The target is a NADAR family protein from Pseudomonadota.

Target sequence: MVSDKISNFTDEKTRFLSNFYPHKKGGGKYPHKVRVFYNNIEFDCVENAYQAAKFTDVKMQIAFSKLSPYEAKAYWETNTDYRADWHLVKLQIMEDLVRQKFSNSEELRQMLLQTDNLLLEEGNDWGDTYWGVCDRVGENNLGKILMKIREELKNGNIFSQK

Starting nanobody (VHH), numbered sequentially along the chain: QVQLQESGGGLVQAGGSLRLSCAASGTDSRILIMGWYRQAPGKEREFVATITGDVLTNYADSVKGRFTISRDNAKNTVYLQMNSLKPEDTAVYYCAVIARGYGTLGRFSYYWGQGTQVTVSS

Predicted complex (target, then binder):
Amino acid sequence: MVSDKISNFTDEKTRFLSNFYPHKKGGGKYPHKVRVFYNNIEFDCVENAYQAAKFTDVKMQIAFSKLSPYEAKAYWETNTDYRADWHLVKLQIMEDLVRQKFSNSEELRQMLLQTDNLLLEEGNDWGDTYWGVCDRVGENNLGKILMKIREELKNGNIFSQK
Amino acid sequence: QVQLQESGGGLVQAGGSLRLSCAASGTDSRILIMGWYRQAPGKEREFVATITGDVLTNYADSVKGRFTISRDNAKNTVYLQMNSLKPEDTAVYYCAVIARGYGTLGRFSYYWGQGTQVTVSS
């Protein structure tokens, strides 16, 4: 298929796929709330929870829940003292947070399902080749997580109790 | 496009205090982190302190307990209260800002002030 993918999460229609959703930008464009939990702390944005998870100190994690997602991300531009096992756990932490995002909101669940079988790719120009794709290079791990959860939602598996 | 205006440097005796200020203009809604770095003659520029938002502070070990960073978000101004100054604190102090870049959401822009001299005499 010629047009068989979503290639960025920056356009208004695809922004809900971004970890920065629904952070305000230009008014009330992004009406659907996000509720995710890490270490029993509530976050209104996946990005904040993900960045907070780099700490083991609960007070720092709570402080991150009060930042903008841009502040939370930028914090690590000047600070490198995060948990030693971060690279071993970051993929599973992101998957758990994204699963919560799309499980805790019927609106967001339906929006993800409406992407059907499209390839979901976090195209970016800031060099993230682990979570996304930059200059046609990257593992696209966020896109892979999103497509995995989309398939779980189609099959009802995301709420499995058995 | 961010302009930084530093003030408050000067000459002080060991044990004394100074307060540095740095006002940022040009991208008020885009400033994420404000901080201070310093460079002594013949040495590399080194981290002193940062503040993220108005709550998260970090300090170099050499200044912990003596220096306090704070921020007035309404004025986009960062302050460094320097107490119990030592001759080793003598340096040019640079204001630093990390802001959101223009265009897409993923880039940061970095800005530096021109520096202000702090001299601590024994």

The structures and binding effects here are all model predictions, so experiments might show something different.

## Design 1: Ile98Trp

In the Ile98Trp variant, predicted recognition of the target is poorer. Ile98, in the binder's CDR3, only grazes target Ala74, Glu77 and Thr78. Tryptophan sits more firmly against Glu77 and Thr78, and binder Ile33 also reaches Thr78, but binder Thr52 loses target Tyr75. The bulky ring may gain its contacts at the expense of CDR2's fit. The starting sequence remains the parent.

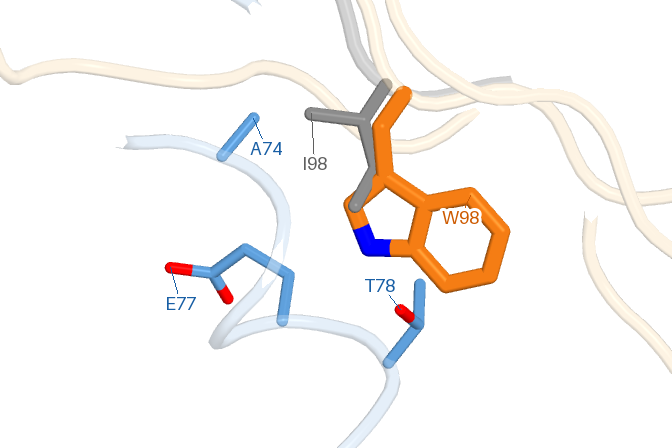
Ile98Trp, with the old side chain in gray, the new one in orange, and target Ala74, Glu77 and Thr78 in blue. Here and below, any dashes link polar atoms that lie close in one sampled model; the text counts only contacts that most of the models share.

## Design 2: Thr52Tyr and Gly53Arg

Re: Thr52Tyr plus Gly53Arg on this binder, it is predicted to bind far more loosely. In the parent's CDR2, Thr52 rests against target Glu71 and Tyr75, while Gly53 just brushes Glu71. The variant cannot be placed reliably, so there are no new contacts to read. Arginine near glutamate sounds attractive, but there may be no room for two much larger side chains. Neither is kept.

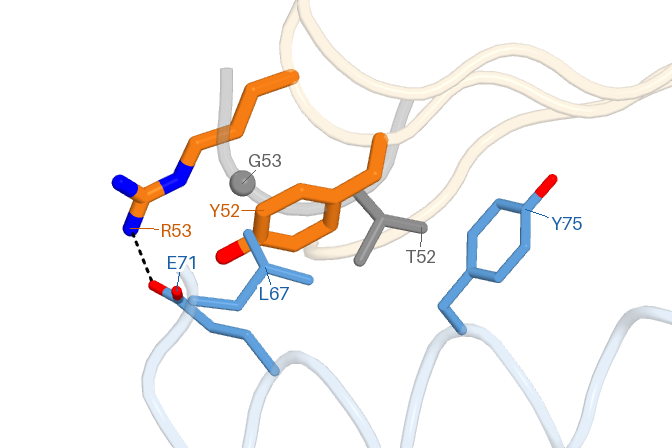
Thr52Tyr and Gly53Arg beside target Leu67, Glu71 and Tyr75.

## Design 3: Leu32Glu and Leu56Glu

From what the model says, Leu32Glu with Leu56Glu likely diminishes binding sharply. Leu32 in CDR1 lies against target Tyr70, Glu71 and Ala74, and Leu56 in CDR2 covers a hydrophobic target patch of Met60, Ala63, Phe64 and Tyr75. No trustworthy complex emerges. Putting a negative charge beside Glu71 and burying another in that patch could each be costly. The parent stays.

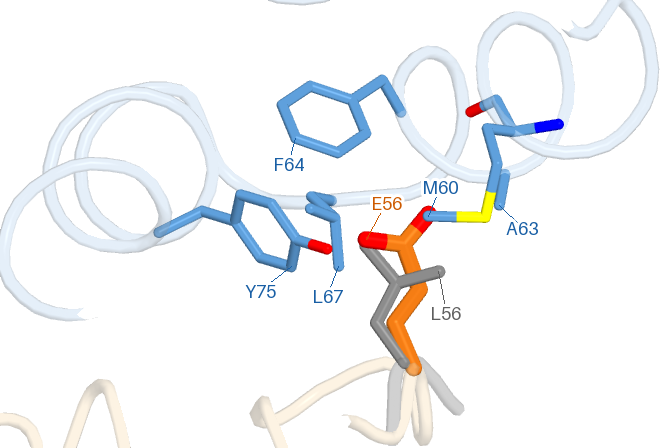
Leu56Glu, with the variant overlaid on the parent's pose, near target Met60, Ala63, Phe64 and Tyr75.

## Design 4: Ile33Leu and Phe108Tyr

In the Ile33Leu and Phe108Tyr variant, modelled recognition is much poorer. Leu33 in CDR1 keeps isoleucine's contact with target Ala74 and adds Thr78. Tyr108 in CDR3 still lies along target Lys73, Ala74 and Glu77, and adds a hydrogen bond to the Tyr70 backbone.

However, binder Thr104 loses its packing against target Asp125, and binder Leu105 leaves target Tyr70. The local gains may come with a shift in CDR3, though the cost cannot be assigned to either mutation. Both are dropped.

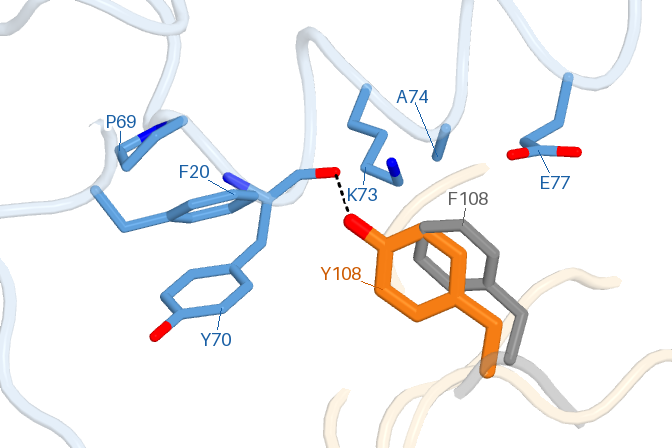
Phe108Tyr among target Tyr70, Lys73, Ala74 and Glu77.

## Design 5: Thr50Pro and Leu105Tyr

With Thr50Pro and Leu105Tyr, this binder is expected to hold the target more loosely. Position 50 in CDR2 stays peripheral, skimming target Thr78 and now Asn79. In CDR3, position 105 trades target Arg15 and Tyr70 for Thr10 and Trp126. That may be a poor exchange, or proline may strain the backbone. The parent is unchanged.

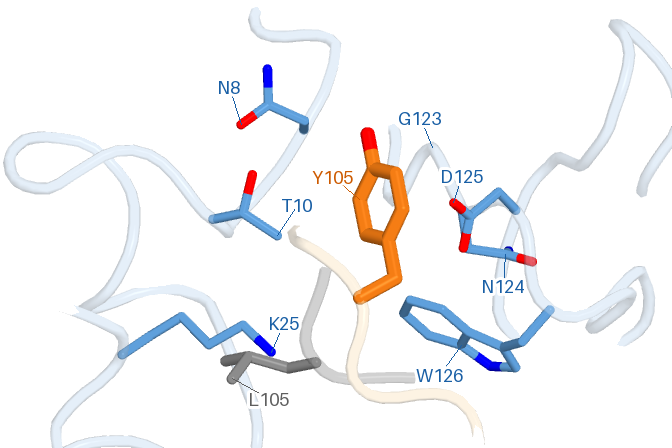
Leu105Tyr near target Thr10, Lys25, Asp125 and Trp126.

## Design 6: Leu56Phe and Tyr110Phe

According to the model, Leu56Phe with Tyr110Phe likely weakens binding greatly. The parent's Leu56 fits against target Met60, Ala63, Phe64 and Tyr75, and its CDR3 Tyr110 hydrogen bonds to target Glu77. The variant's binding mode is uncertain. A rigid ring at 56 could crowd the patch, and Phe110 lacks the bonding hydroxyl, but this pair cannot separate those effects. Neither carries forward.

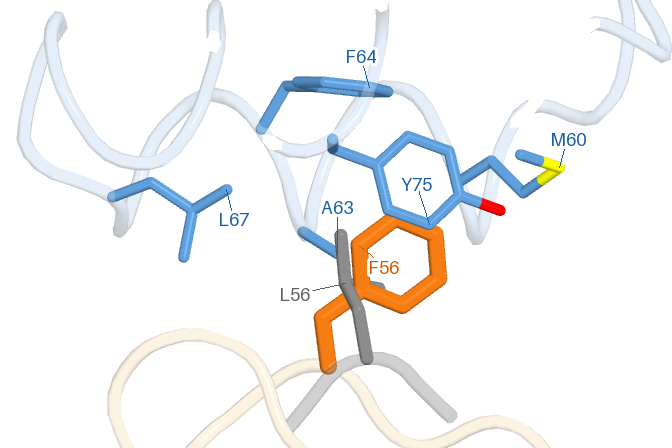
Leu56Phe beside target Met60, Ala63, Phe64, Leu67 and Tyr75.

## Design 7: Leu32Ser

In the Leu32Ser variant, computed recognition is far poorer. Serine retains target Glu71 but gives up Tyr70 and Ala74. CDR3 suffers too, as Thr104 loses packing against target Asp125 and Leu105 leaves target Arg15 and Tyr70. This single mutation suggests that leucine's nonpolar bulk both covers the target helix and helps seat the neighbouring loop. Leu32 stays.

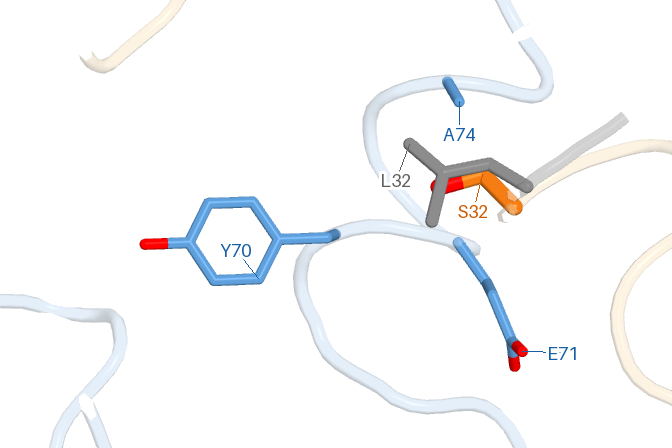
Leu32Ser with target Tyr70, Glu71 and Ala74.

## Design 8: Ile33Tyr

As for Ile33Tyr on this binder, the prediction is much looser binding. Ile33 in CDR1 sits against target Ala74, and with tyrosine the model finds no dependable arrangement. Alanine's tiny side chain lets the binder come close to the helix, probably too close to fit a long aromatic group. The mutation is discarded.

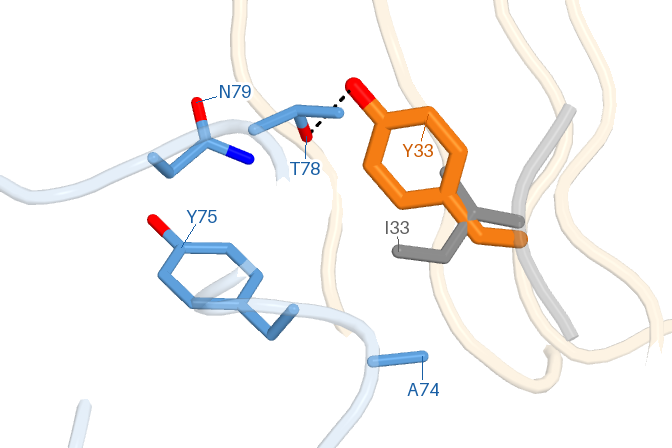
Ile33Tyr near target Ala74, Tyr75, Thr78 and Asn79.

## Design 9: Val55Ile

From what the model says, Val55Ile likely enhances binding. Valine in CDR2 touches target Leu67, and isoleucine keeps that contact while extending to Lys66. Elsewhere, binder Ile98 settles against target Thr78, and binder Leu105 loses target Arg15. The extra carbon plausibly covers more of the helix while preserving valine's beta-branched shape. This becomes the parent.

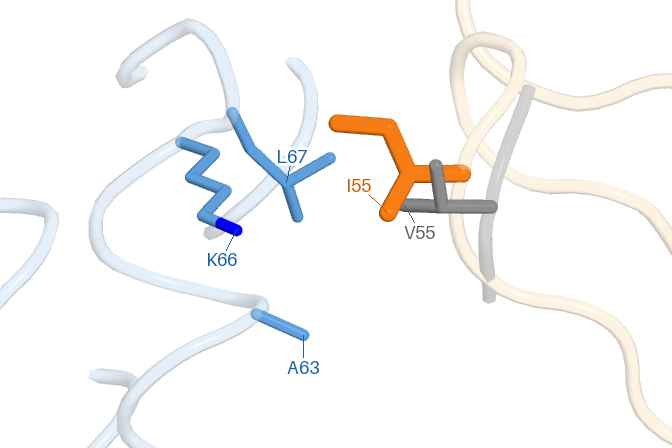
Val55Ile beside target Ala63, Lys66 and Leu67.

## Design 10: Leu32Asp

In the Leu32Asp variant, predicted recognition is much poorer than the new parent's. Aspartate still touches target Tyr70, Glu71 and Ala74, but it brings a negative charge close to Glu71. Repulsion and the cost of stripping water from a carboxylate probably explain the loss, so keeping the same neighbours is not enough. The parent keeps Leu32.

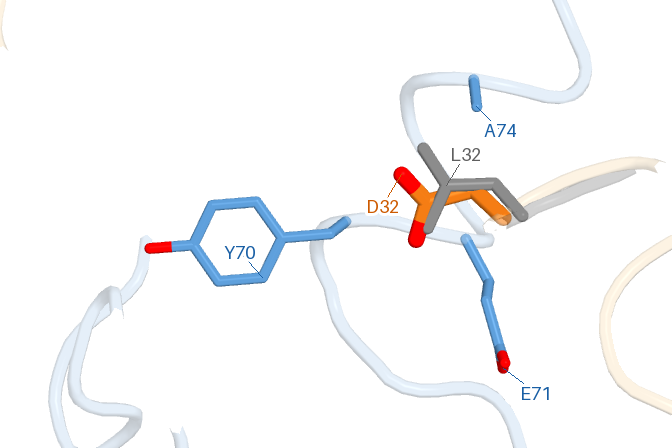
Leu32Asp next to target Tyr70, Glu71 and Ala74.

## Design 11: Arg100Lys and Tyr110Arg

Re: Arg100Lys plus Tyr110Arg in CDR3, the binder is predicted to bind about as well as the parent. Lysine preserves arginine's contact with target Tyr70. Arg110 loses tyrosine's hydrogen bond to target Glu77 and only skims Glu77 and Thr78, despite its complementary charge. Binder Leu105 gains target Arg15 and Trp126, while binder Leu56 loses target Ala63. These changes may cancel out, and the pair is not adopted.

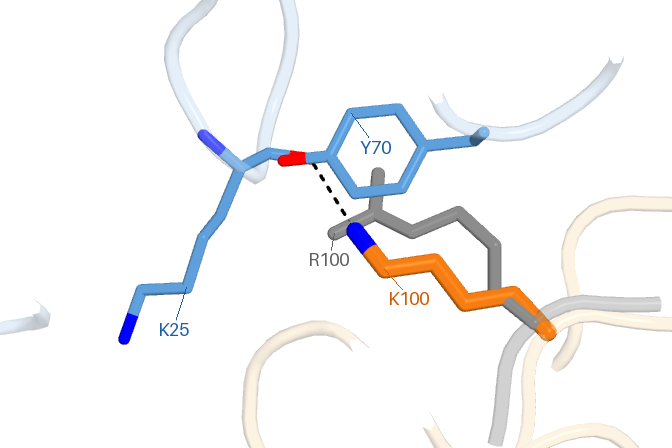
Arg100Lys with target Lys25 and Tyr70.

## Design 12: Leu105Ile and Ser109Tyr

Going by the model, Leu105Ile with Ser109Tyr likely strengthens binding. The parent's Leu105 makes only glancing contact with target Trp126, whereas Ile105 nestles among target Thr10, Arg15, Phe20, Lys25, Tyr70 and Trp126. Position 109, also in CDR3, has no persistent target contact before or after, and binder Leu56 loses target Ala63.

Isoleucine's branching may suit this partly aromatic pocket, although an indirect contribution from Tyr109 cannot be excluded. Both mutations join the parent.

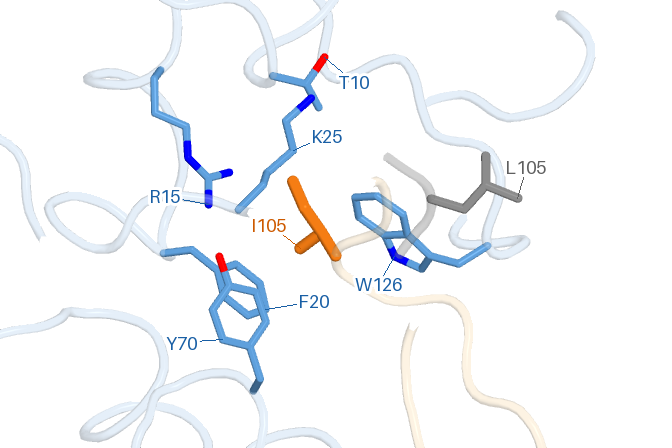
Leu105Ile, with the old binder overlaid on the new pose, among target Thr10, Arg15, Phe20, Lys25, Tyr70 and Trp126.

## Design 13: Arg30Ile and Arg100Lys

In the Arg30Ile and Arg100Lys variant, modelled recognition is better. Arg30 in CDR1 hardly reaches target Gly26 and Gly27, while isoleucine rests against Gly26. Lys100 does what arginine does in the parent, hydrogen bonding to the target Lys25 backbone and leaning on Tyr70. A compact nonpolar group may suit the glycine loop, but neither mutation is tested alone. Both carry forward.

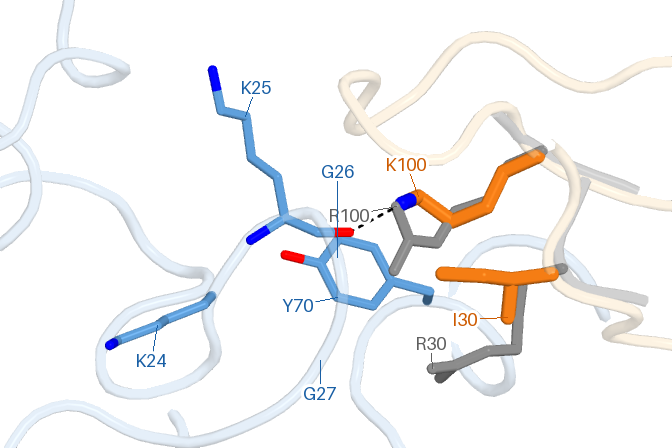
Arg30Ile and Arg100Lys near target Lys25, Gly26, Gly27 and Tyr70.

## Design 14: Leu32Phe and Tyr110Phe

With Leu32Phe and Tyr110Phe, this binder is expected to bind far more loosely. Phe32 keeps leucine's target neighbours, Tyr70, Glu71 and Ala74. Phe110 touches target Glu77 and Thr78 but loses the hydrogen bond to Glu77. Binder Asn58 gains a hydrogen bond to target Asn79, while binder Lys100 and Tyr102 lose packing against target Tyr70 and Gly26, respectively. One possibility is that the larger ring at 32 pushes CDR3 aside. The parent stands.

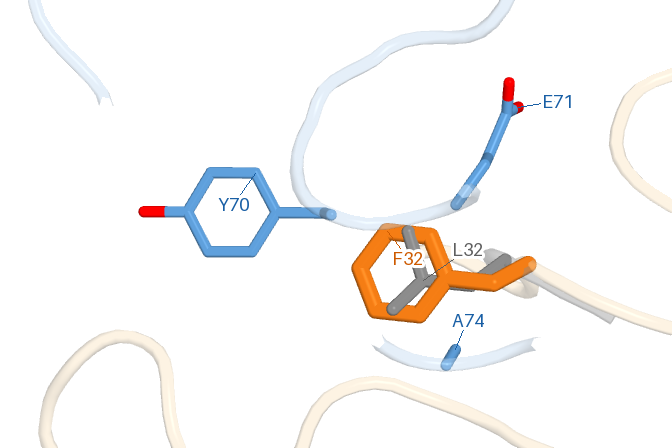
Leu32Phe beside target Tyr70, Glu71 and Ala74.

## Design 15: Leu32Phe and Phe108Trp

From what the model says, Leu32Phe with Phe108Trp likely diminishes binding severely. In the parent, Leu32 meets target Tyr70, Glu71 and Ala74, and Phe108 meets Lys73, Ala74 and Glu77 on the same helix. The variant has no reliable placement. Since both side chains converge on Ala74, enlarging them together may overfill the space. Neither is retained.

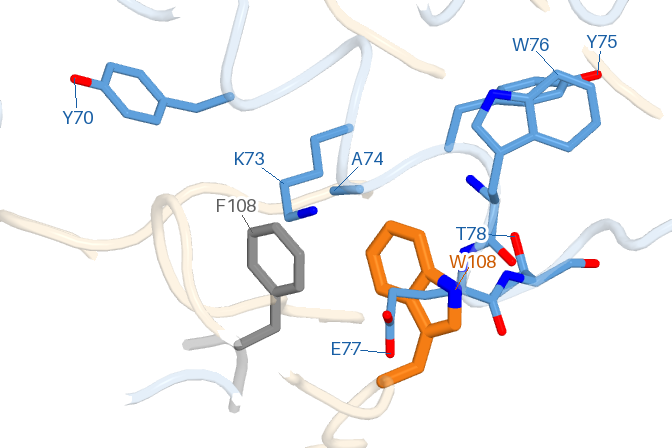
Phe108Trp, with the variant overlaid on the parent's pose, near target Tyr70, Lys73, Ala74 and Glu77.

## Design 16: Ile30Thr and Leu56Ala

In the Ile30Thr and Leu56Ala variant, computed recognition is far poorer. The parent's Ile30 touches target Gly26, and its Leu56 covers target Met60, Phe64 and Tyr75. The model cannot settle on a complex for the variant. Alanine is probably too short to cover that patch, and the more polar threonine may add to the loss. Both are dropped.

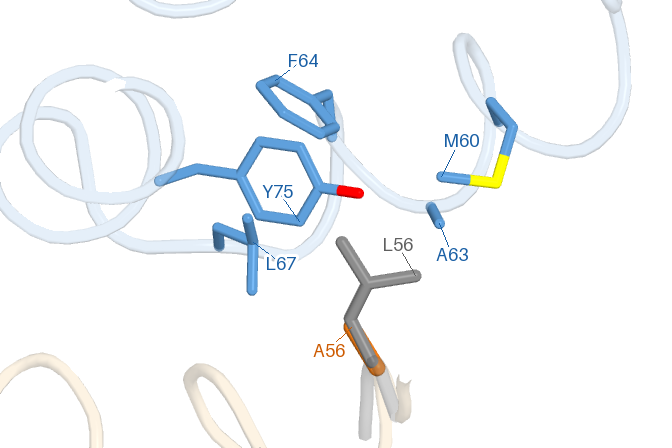
Leu56Ala, with the variant overlaid on the parent's pose, beside target Met60, Phe64 and Tyr75.

## Design 17: Asn58Asp and Tyr110Phe

Re: Asn58Asp plus Tyr110Phe on this binder, predicted binding is about the same as the parent's. Asp58 in CDR2 keeps asparagine's hydrogen bond to target Tyr75 and also presses against that residue. Phe110 loses the hydrogen bond to target Glu77 but stays against it and adds Thr78.

Unless Asp58 is compensating, the Tyr110 hydroxyl looks dispensable. That makes Leu56Phe and Leu32Phe the likelier culprits in designs 6 and 14. The parent is unchanged.

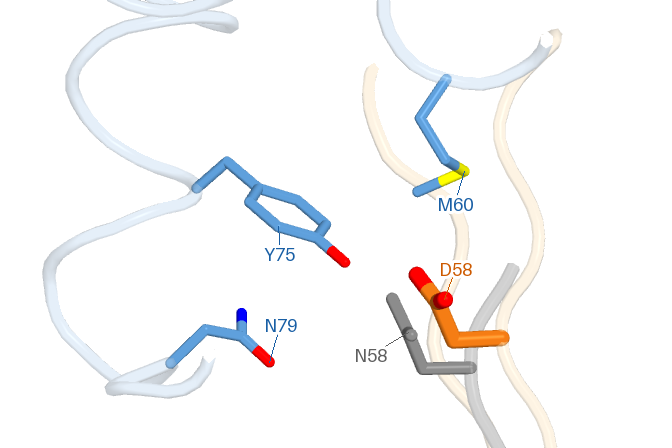
Asn58Asp with target Met60, Tyr75 and Asn79.

## The final design

The best overall is design 13, which carries Arg30Ile, Val55Ile, Arg100Lys, Leu105Ile and Ser109Tyr. It is predicted to bind far better than the starting nanobody, and its interface is modelled with confidence.

Final sequence: QVQLQESGGGLVQAGGSLRLSCAASGTDSIILIMGWYRQAPGKEREFVATITGDILTNYADSVKGRFTISRDNAKNTVYLQMNSLKPEDTAVYYCAVIAKGYGTIGRFYYYWGQGTQVTVSS

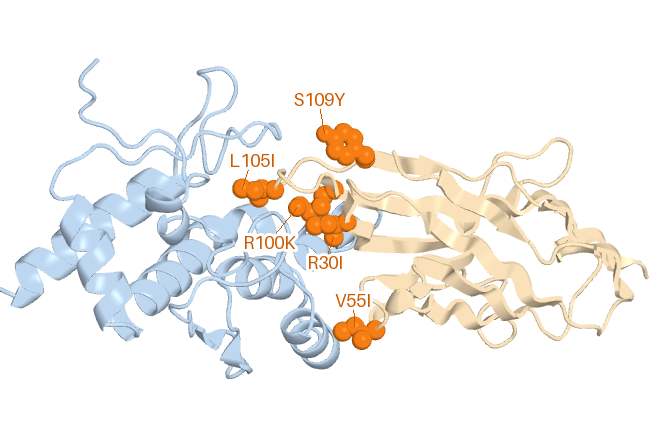
The whole final complex, with the target in pale blue, the binder in pale orange and side chains that differ from the start as orange spheres.

## What this target wants from a binder

The predictions favor closely fitted nonpolar side chains against the target's helical surface from Met60 to Glu77. Binder Leu32, Ile33 and Phe108 gather around target Ala74, while binder Leu56 covers target Met60, Phe64 and Tyr75. Leucine is the preferred choice at 32 and 56: every design replacing either is predicted to bind much worse, although 56 is only ever changed alongside another position. At binder position 55, isoleucine is favored over valine against target Lys66 and Leu67, with compact Thr52 and Gly53 retained nearby.

Around the target's loops, the favored combination has binder Ile105 among target Phe20, Lys25, Tyr70 and Trp126, and binder Ile30 on target Gly26, though each isoleucine arrives with a partner mutation. Binder Lys100, Tyr102 and Arg107 hydrogen bond to the target backbone at Lys25, Gly26 and Asp125, respectively. Binder positions 58 and 110, which hydrogen bond to target Tyr75 and Glu77, appear more tolerant of change.

The predictions argue against acidic or small polar residues at binder position 32 and against tyrosine at 33. With less certainty, because the evidence comes from paired mutations, they also disfavor charge or a large size change at 56 and extra bulk at 32, 52, 53 and 108. A new local contact deserves caution whenever it comes with lost packing elsewhere in the interface.